# Designing a minibinder against proteasome assembly chaperone 3

Target, proteasome assembly chaperone 3: MEQAVRQGALELHGITTEIVVQSFSDRTMVNVTQLEKMGTMLLVTSEASGMGGRSFNVKTLLGRRDDPLLLVYARQLAEQMRLDHPLLLAIALKEEGRDSATFAAVVNKVLALGQ

Starting binder: SMEEELKKYRRKKAEEYRKRGNNIGVLVATLLLRSAIEDDGDVEGVIEDLESYLKQLEELEPESEFEREVVEQMKEALKEVIKELKELKKKAES

This is the structural model for those sequences.
Amino acid sequence: MEQAVRQGALELHGITTEIVVQSFSDRTMVNVTQLEKMGTMLLVTSEASGMGGRSFNVKTLLGRRDDPLLLVYARQLAEQMRLDHPLLLAIALKEEGRDSATFAAVVNKVLALGQ
Amino acid sequence: SMEEELKKYRRKKAEEYRKRGNNIGVLVATLLLRSAIEDDGDVEGVIEDLESYLKQLEELEPESEFEREVVEQMKEALKEVIKELKELKKKAES
């Protein structure tokens, strides 16, 4: 199956966030950028837990380590997109673009583009 | 310009990986190589950026077979692109 590329943008508090979603048969890539750059790349994988839920493993492949907000983005996207394969997230945020309203708007926009 | 030649190379490489069914290669071309080109604009700077990505990946300790496969596929694509860019740089200097 050929890959699908969907893209959009949102503007919040004077900050433009560009979002690209690329779907492949075995992986999904999401790029969220306020800086026109790749930023940090994280790999998210999931496993079934013995309790019938899912657990997520998040690994930083490139860029900043130990940024809790990016880990939250990765887990939330993997959970809410309901992917049955890994997620690669490339994310670059401005310092002034790290607020909770922006987080919610970005997650919703990614979900909308992923349909 | 050299920047335009790099953008042409990137588009061509992304299409090549797409035809080969190499999904990680497509990501390397459309994201990593694109970002390097936007940061530097010349082939030497782009090569340095891609080599930095490769070094970061080489220093990872994958914790699963799947993580290892992704990392190795990214490294393989980066090595191929770096080699080809070095050849392009050599031809431009001749």
């Amino acid at each position: 199956m050929e890959q699908a590329v969907r893209q959009g943008a949102l503007e919040l508090h004077g900050i433009t966030t560009e979002i690209v979603v690329q779907s492949f048969s075995d992986r999904t890539m999401v790029n969220v950028t306020q800086l026109e750059k790749m930023g940090t790349m994280l790999l998210v994988t999931s496993e079934a837990s013995g309790m019938g839920g899912r657990s997520f493993n998040v690994k930083t492949l490139l860029g900043r380590r130990d940024d809790p907000l990016l880990l939250v983005y990765a887990r939330q996207l993997a959970e809410q997109m309901r992917l049955d394969h890994p997620l690669l997230l490339a994310i670059a945020l401005k310092e002034e673009g790290r607020d909770s309203a922006t987080f919610a708007a970005v997650v919703n926009k990614v979900l909308a583009l992923g349909q | 310009s050299m920047e335009e030649e790099l953008k042409k190379y990137r588009r061509k490489k992304a299409e090549e990986y797409r035809k080969r069914g190499n999904n990680i290669g497509v990501l390397v071309a459309t994201l990593l190589l694109r970002s390097a080109i936007e940061d530097d604009g010349d082939v030497e700077g782009v090569i340095e950026d891609l080599e930095s990505y490769l070094k970061q990946l080489e220093e990872l300790e994958p914790e699963s077979e799947f993580e290892r496969e992704v990392v190795e596929q990214m490294k393989e694509a980066l090595k191929e692109v770096i080699k080809e860019l070095k050849e392009l740089k050599k031809k431009a200097e001749s």

All structures and binding outcomes here came from a structure prediction model, and none was measured.

## Helices 2 and 4 against the target's strands

The first design combined L31N, E44K and Q73L and ranked lower than the starting binder, which remained the baseline (the best design so far). Binder L31, on helix 2, had packed against target N31, M38, M41 and A90. Binder E44 on helix 3 had no persistent contact, and Q73 on helix 4 only grazed target R27. The variant could not be placed with confidence, so neither its contacts nor the responsible mutation could be identified.

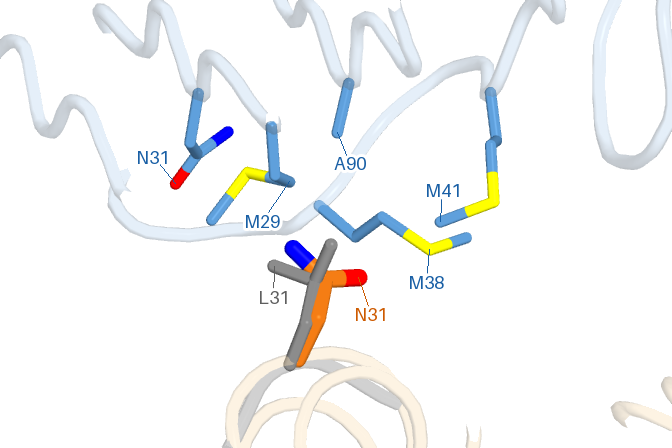
L31N overlaid on the earlier pose, with the old side chain gray, the new one orange, and target M29, N31, M38, M41 and A90 blue. In every panel, a dashed line is a polar contact in that particular model; some don't hold up in repeat predictions, and the text doesn't count them.

E67I, on helix 4, was predicted to destabilize the complex severely. The glutamate had rested against target L43, while the isoleucine variant had no reliable pose. A hydrophobic neighbour evidently did not make this a hydrophobic site, and the flexible, charged side chain may have been needed near target K59.

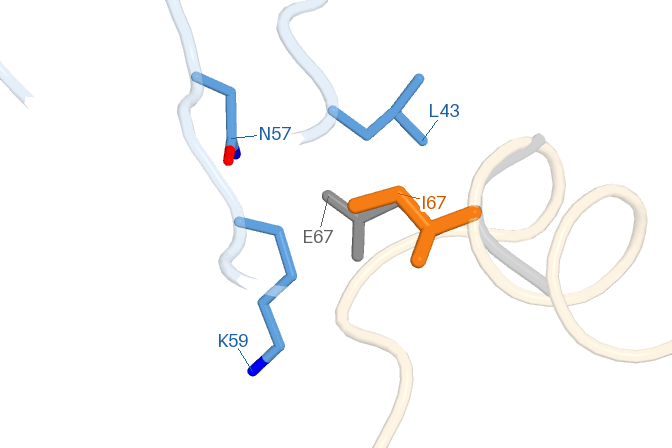
E67I with target L43, N57 and K59.

## Along helix 2

With L27F the modelled interface improved, and this design became the baseline. The leucine had packed on target F24 and M29. The phenylalanine kept M29 and exchanged F24 for M41 and L88, suggesting that its larger ring better covered the hydrophobic face of the strands. Binder E38 also came close to the like charge of target E36.

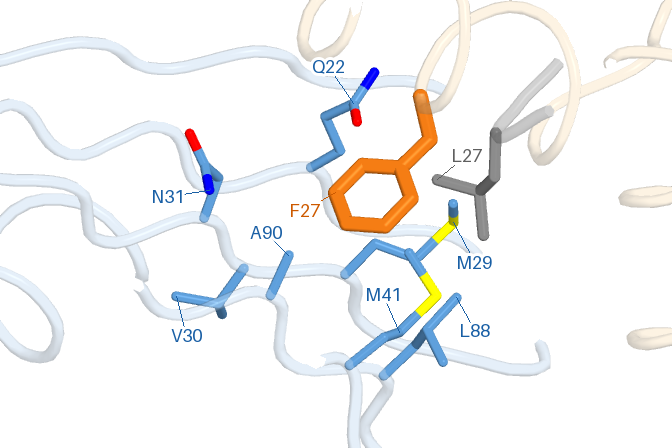
L27F with target M29, N31, M41, L88 and A90.

Adding E38F and E63A gave a design that ranked worse and was dropped. Binder F38 packed on target E36, removing the like-charge pairing but setting a nonpolar ring against an acid. In the loop before helix 4, A63 only brushed target K59, as the glutamate had. Although binder M74 gained target L62, the contacts offered no clear cause for the decline.

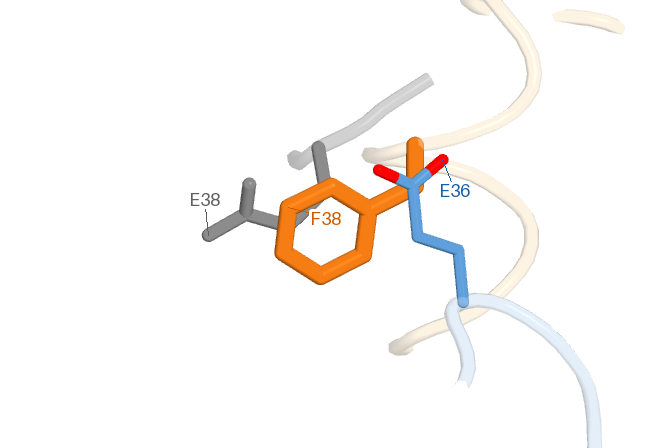
E38F with target E36.

D39I ranked far lower than the baseline. The aspartate, which formed a salt bridge with target K37 in the starting binder, by now hardly reached it. The isoleucine packed on target K37 and M38, and this added contact did not explain so large a setback.

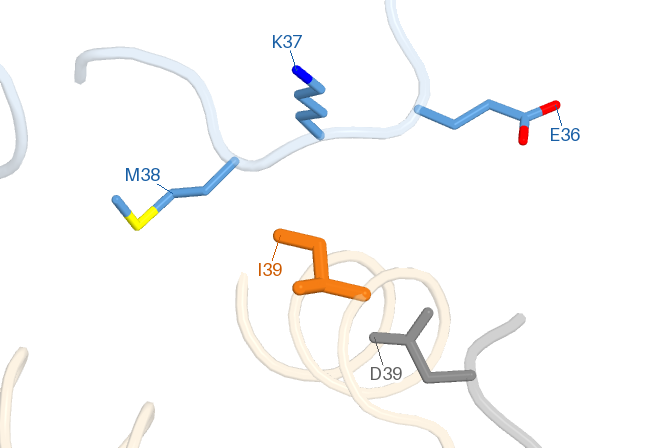
D39I with target E36, K37 and M38, the old binder overlaid on the new pose.

The modelled interface deteriorated with S35Q and E38R. Binder S35 had packed on target K37, and the longer glutamine also reached M38 and hydrogen-bonded to its backbone. Binder R38 made no lasting contact, so reversing the charge produced no salt bridge with target E36. The two effects could not be separated, and neither mutation was kept.

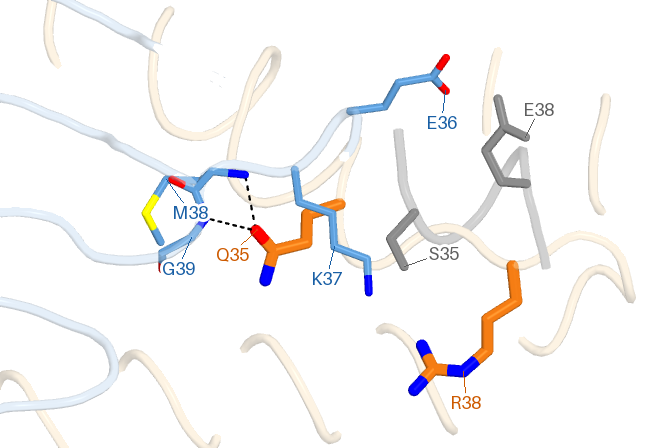
S35Q and E38R with target E36, K37, M38 and G39, the old binder overlaid on the new pose.

N23Y, V26E and V28F together were predicted to stabilize the complex, and all were carried forward. Binder Y23 kept the asparagine's contact with target F24 and added Q3. Position 26 remained marginal, skimming target Q3 instead of Q22. Binder F28 packed on target M38, M41 and L62, where the valine had made no regular contact. Meanwhile binder F27 gained target N31, M74 gained target L62, and L32 lost target M38. Broader aromatic packing was a plausible benefit, though no mutation was tested alone.

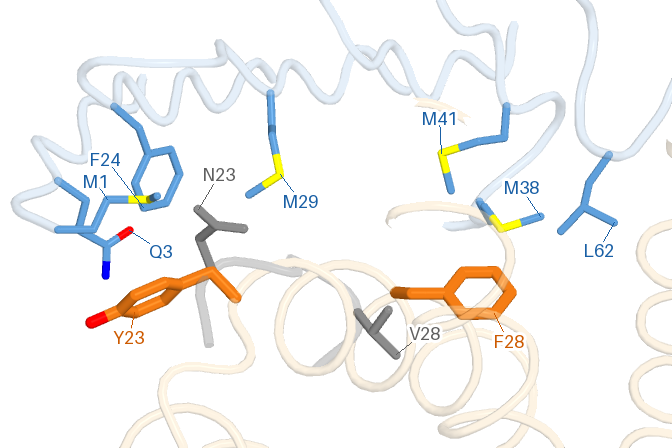
N23Y and V28F with target Q3, F24, M38, M41 and L62.

F27Y ranked lower and was discarded. The phenylalanine had packed on target M29, V30, N31, M41, L88 and A90. The tyrosine lost M29, V30 and L88 and picked up M38. Its hydroxyl may have been poorly accommodated on this largely nonpolar surface, displacing the ring.

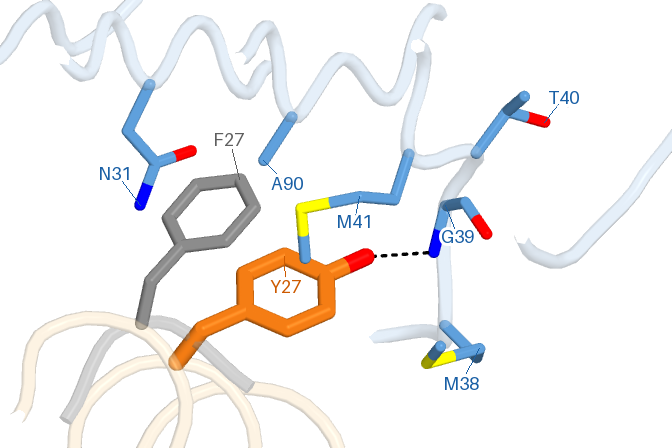
F27Y with target N31, M38, M41 and A90, the old binder overlaid on the new pose.

## The loop before helix 4 and the later turns of helix 2

E61L left the ranking essentially unchanged, so the baseline stood. Both residues hydrogen-bonded to target K59 through the binder's backbone, an interaction that needs no particular side chain. Binder E67 gained packing on target L61, to no evident advantage.

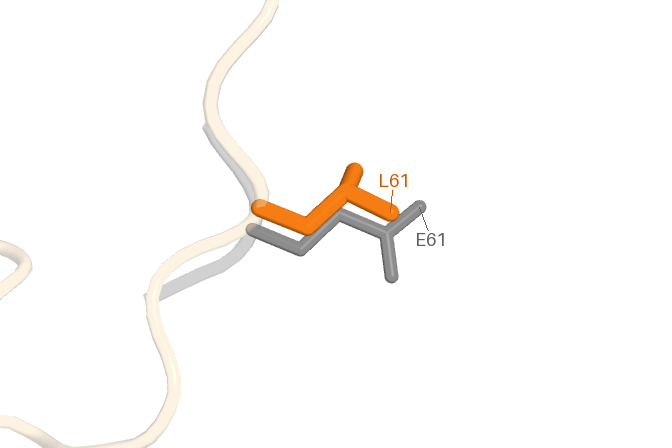
E61L, with no target residue near enough to draw.

The pair S35G and D39I ranked higher and became the baseline. Binder S35 had lightly touched target K37 and M38, whereas the glycine made no consistent contact. Binder I39 packed on target E36 and K37, replacing the aspartate's glancing contact with K37. Elsewhere, binder E26 hydrogen-bonded to target Q22, F27 reached target L89 and T30 packed on target N31, while F28 lost target M38, M41 and L62.

D39I alone had fared very poorly, so the glycine may have made room for the helix to settle differently against this target loop. However, the baseline had also acquired N23Y, V26E and V28F in between, and S35G was never tested alone.

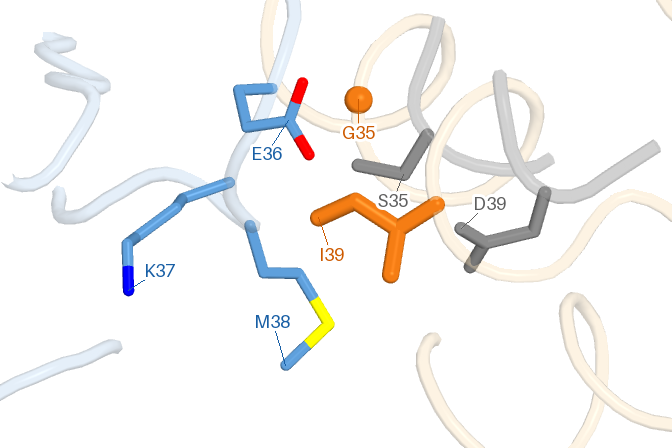
S35G and D39I with target E36, K37 and M38, the old binder overlaid on the new pose.

L60K with F66M was predicted to destabilize the complex greatly and was set aside. Binder K60 retained the leucine's packing on target L61 and hydrogen-bonded to the backbone of T60, but sat near the positive R65. On helix 4, binder M66 kept the phenylalanine's contacts with target R27 and P86 and lost L43. Binder E69 gained a salt bridge with target R27, while T30, L31 and L32 each lost some packing. Charge repulsion, loss of the ring or both could have been responsible.

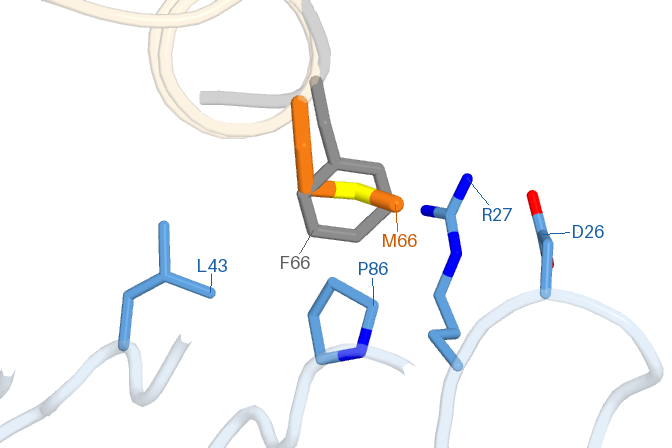
F66M with target D26, R27, L43 and P86.

L31S improved the modelled interface and was kept. The leucine had packed on target N31, V32, T33, A90 and I91, and the serine retained only N31. Binder T30 exchanged its packing on target N31 for a backbone hydrogen bond, Y23 bonded to the backbone of target M1, and I39 reached target L35. Binder E26 lost its bond to target Q22, and F27 lost target L89. A small side chain may have let helix 2 seat more favorably. The earlier L31N had been bulkier and came with other mutations on a different baseline, so it had not ruled out a polar residue here.

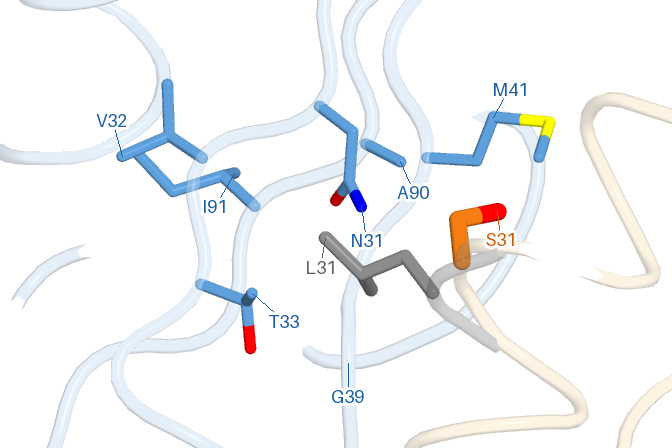
L31S with target N31, V32, T33, A90 and I91.

## The periphery and the contacts around target K59

K79R, on helix 4, ranked level with the baseline and was not adopted. Neither side chain engaged the target persistently, and the positive charge was preserved.

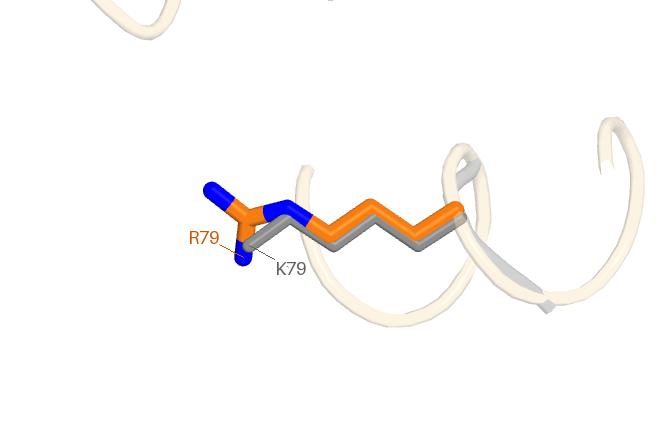
K79R, with no target residue within drawing range.

The ranking also held steady with R11E, on helix 1, and the arginine was retained. Neither residue had a stable target contact, which probably explained why even a charge reversal mattered so little.

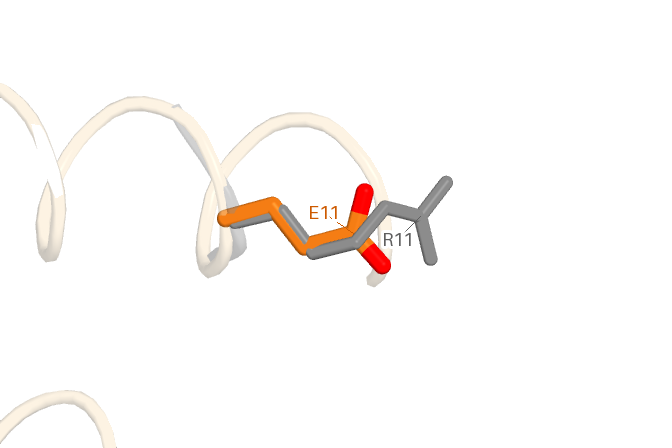
R11E, with no target residue close enough to show.

L57I and L60R together ranked about the same and were not carried forward. On helix 3, binder I57 kept target L62 but lost L61. Binder R60 gave up the leucine's packing on target L61, hydrogen-bonded to the backbone of T60 and approached the like charge of K59. Binder D49 gained target M38, while the hydrogen bonds from Y23 to target M1 and E61 to target K59 disappeared. A positive residue at position 60 was thus tolerable here, hinting at F66M in the earlier decline without isolating it.

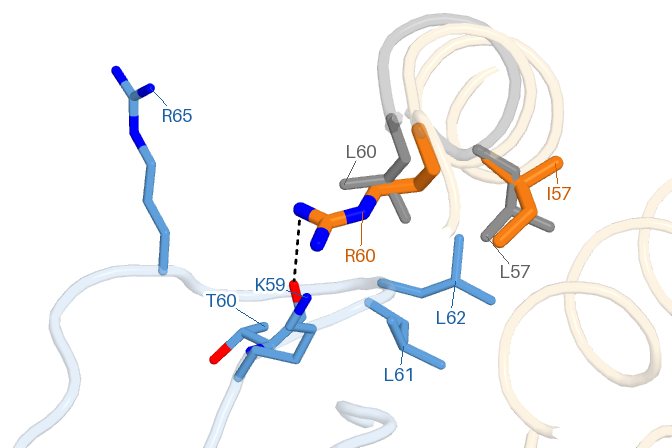
L57I and L60R with target K59, T60, L61, L62 and R65.

E61D made no appreciable difference to the ranking, and the glutamate stayed. The backbone hydrogen bond to target K59 survived, as it had with leucine.

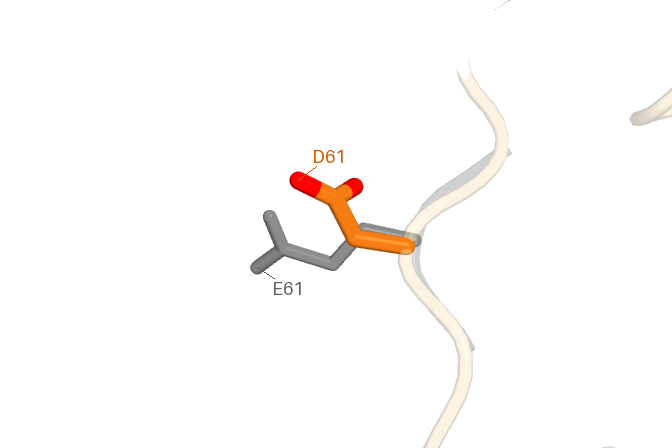
E61D, with no target residue near enough to appear.

With E67W the modelled interface deteriorated sharply. In the baseline, the glutamate packed on target L43, K59 and L61 and formed a salt bridge with K59. The tryptophan variant yielded no dependable pose. Like isoleucine, it removed the charge and imposed a bulkier hydrophobic shape, either of which may have been unsuitable.

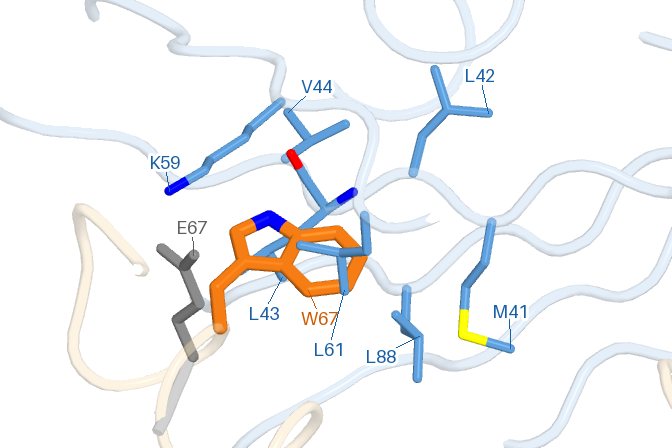
E67W overlaid on the earlier pose, with target M41, L43, K59, L61 and L88.

## The complex as a whole

The best design carried N23Y, V26E, L27F, V28F, L31S, S35G and D39I, all on helix 2. It ranked far higher than the starting binder, and its interface was predicted with confidence.

Final binder: SMEEELKKYRRKKAEEYRKRGNYIGEFFATSLLRGAIEIDGDVEGVIEDLESYLKQLEELEPESEFEREVVEQMKEALKEVIKELKELKKKAES

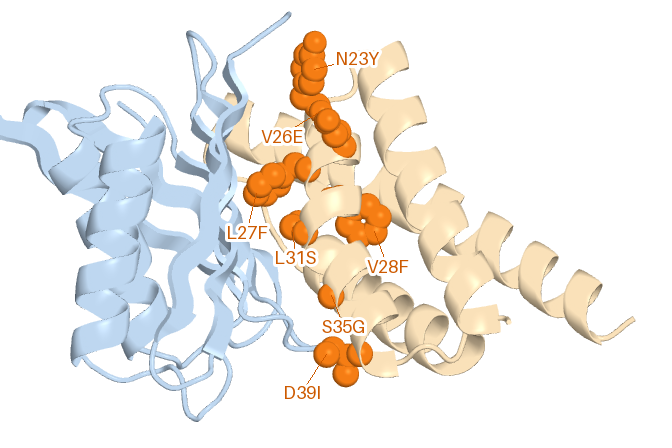
The whole final complex, with the target pale blue, the binder pale orange and the side chains that differ from the start as orange spheres.

The predictions favored a nonpolar centre on the target's strands, with charged partners around it. Binder position 27 did best as phenylalanine, covering target M29, M41, L88 and A90, and both leucine and tyrosine ranked lower. Along the same helix, they favored a small serine at 31 and, as parts of combinations, Y23 against target M1 and F24, and G35 with I39 beside target L35, E36 and K37.

Binder L32, Y53, L57 and L60 supplied hydrophobic packing around target L61 and L62, and F66 covered target R27, L43 and P86, though none was varied alone. The modelled salt bridges joined binder R34 to target E18, D40 and D49 to target K37, E63 and E67 to target K59, and E69 to target R27. Binder positions 11, 61 and 79 tolerated the changes tried.

Above all, the predictions favored keeping glutamate at 67 and avoiding bulky hydrophobic replacements there. They also argued against L60K with F66M, and against I39 without its accompanying helix 2 mutations.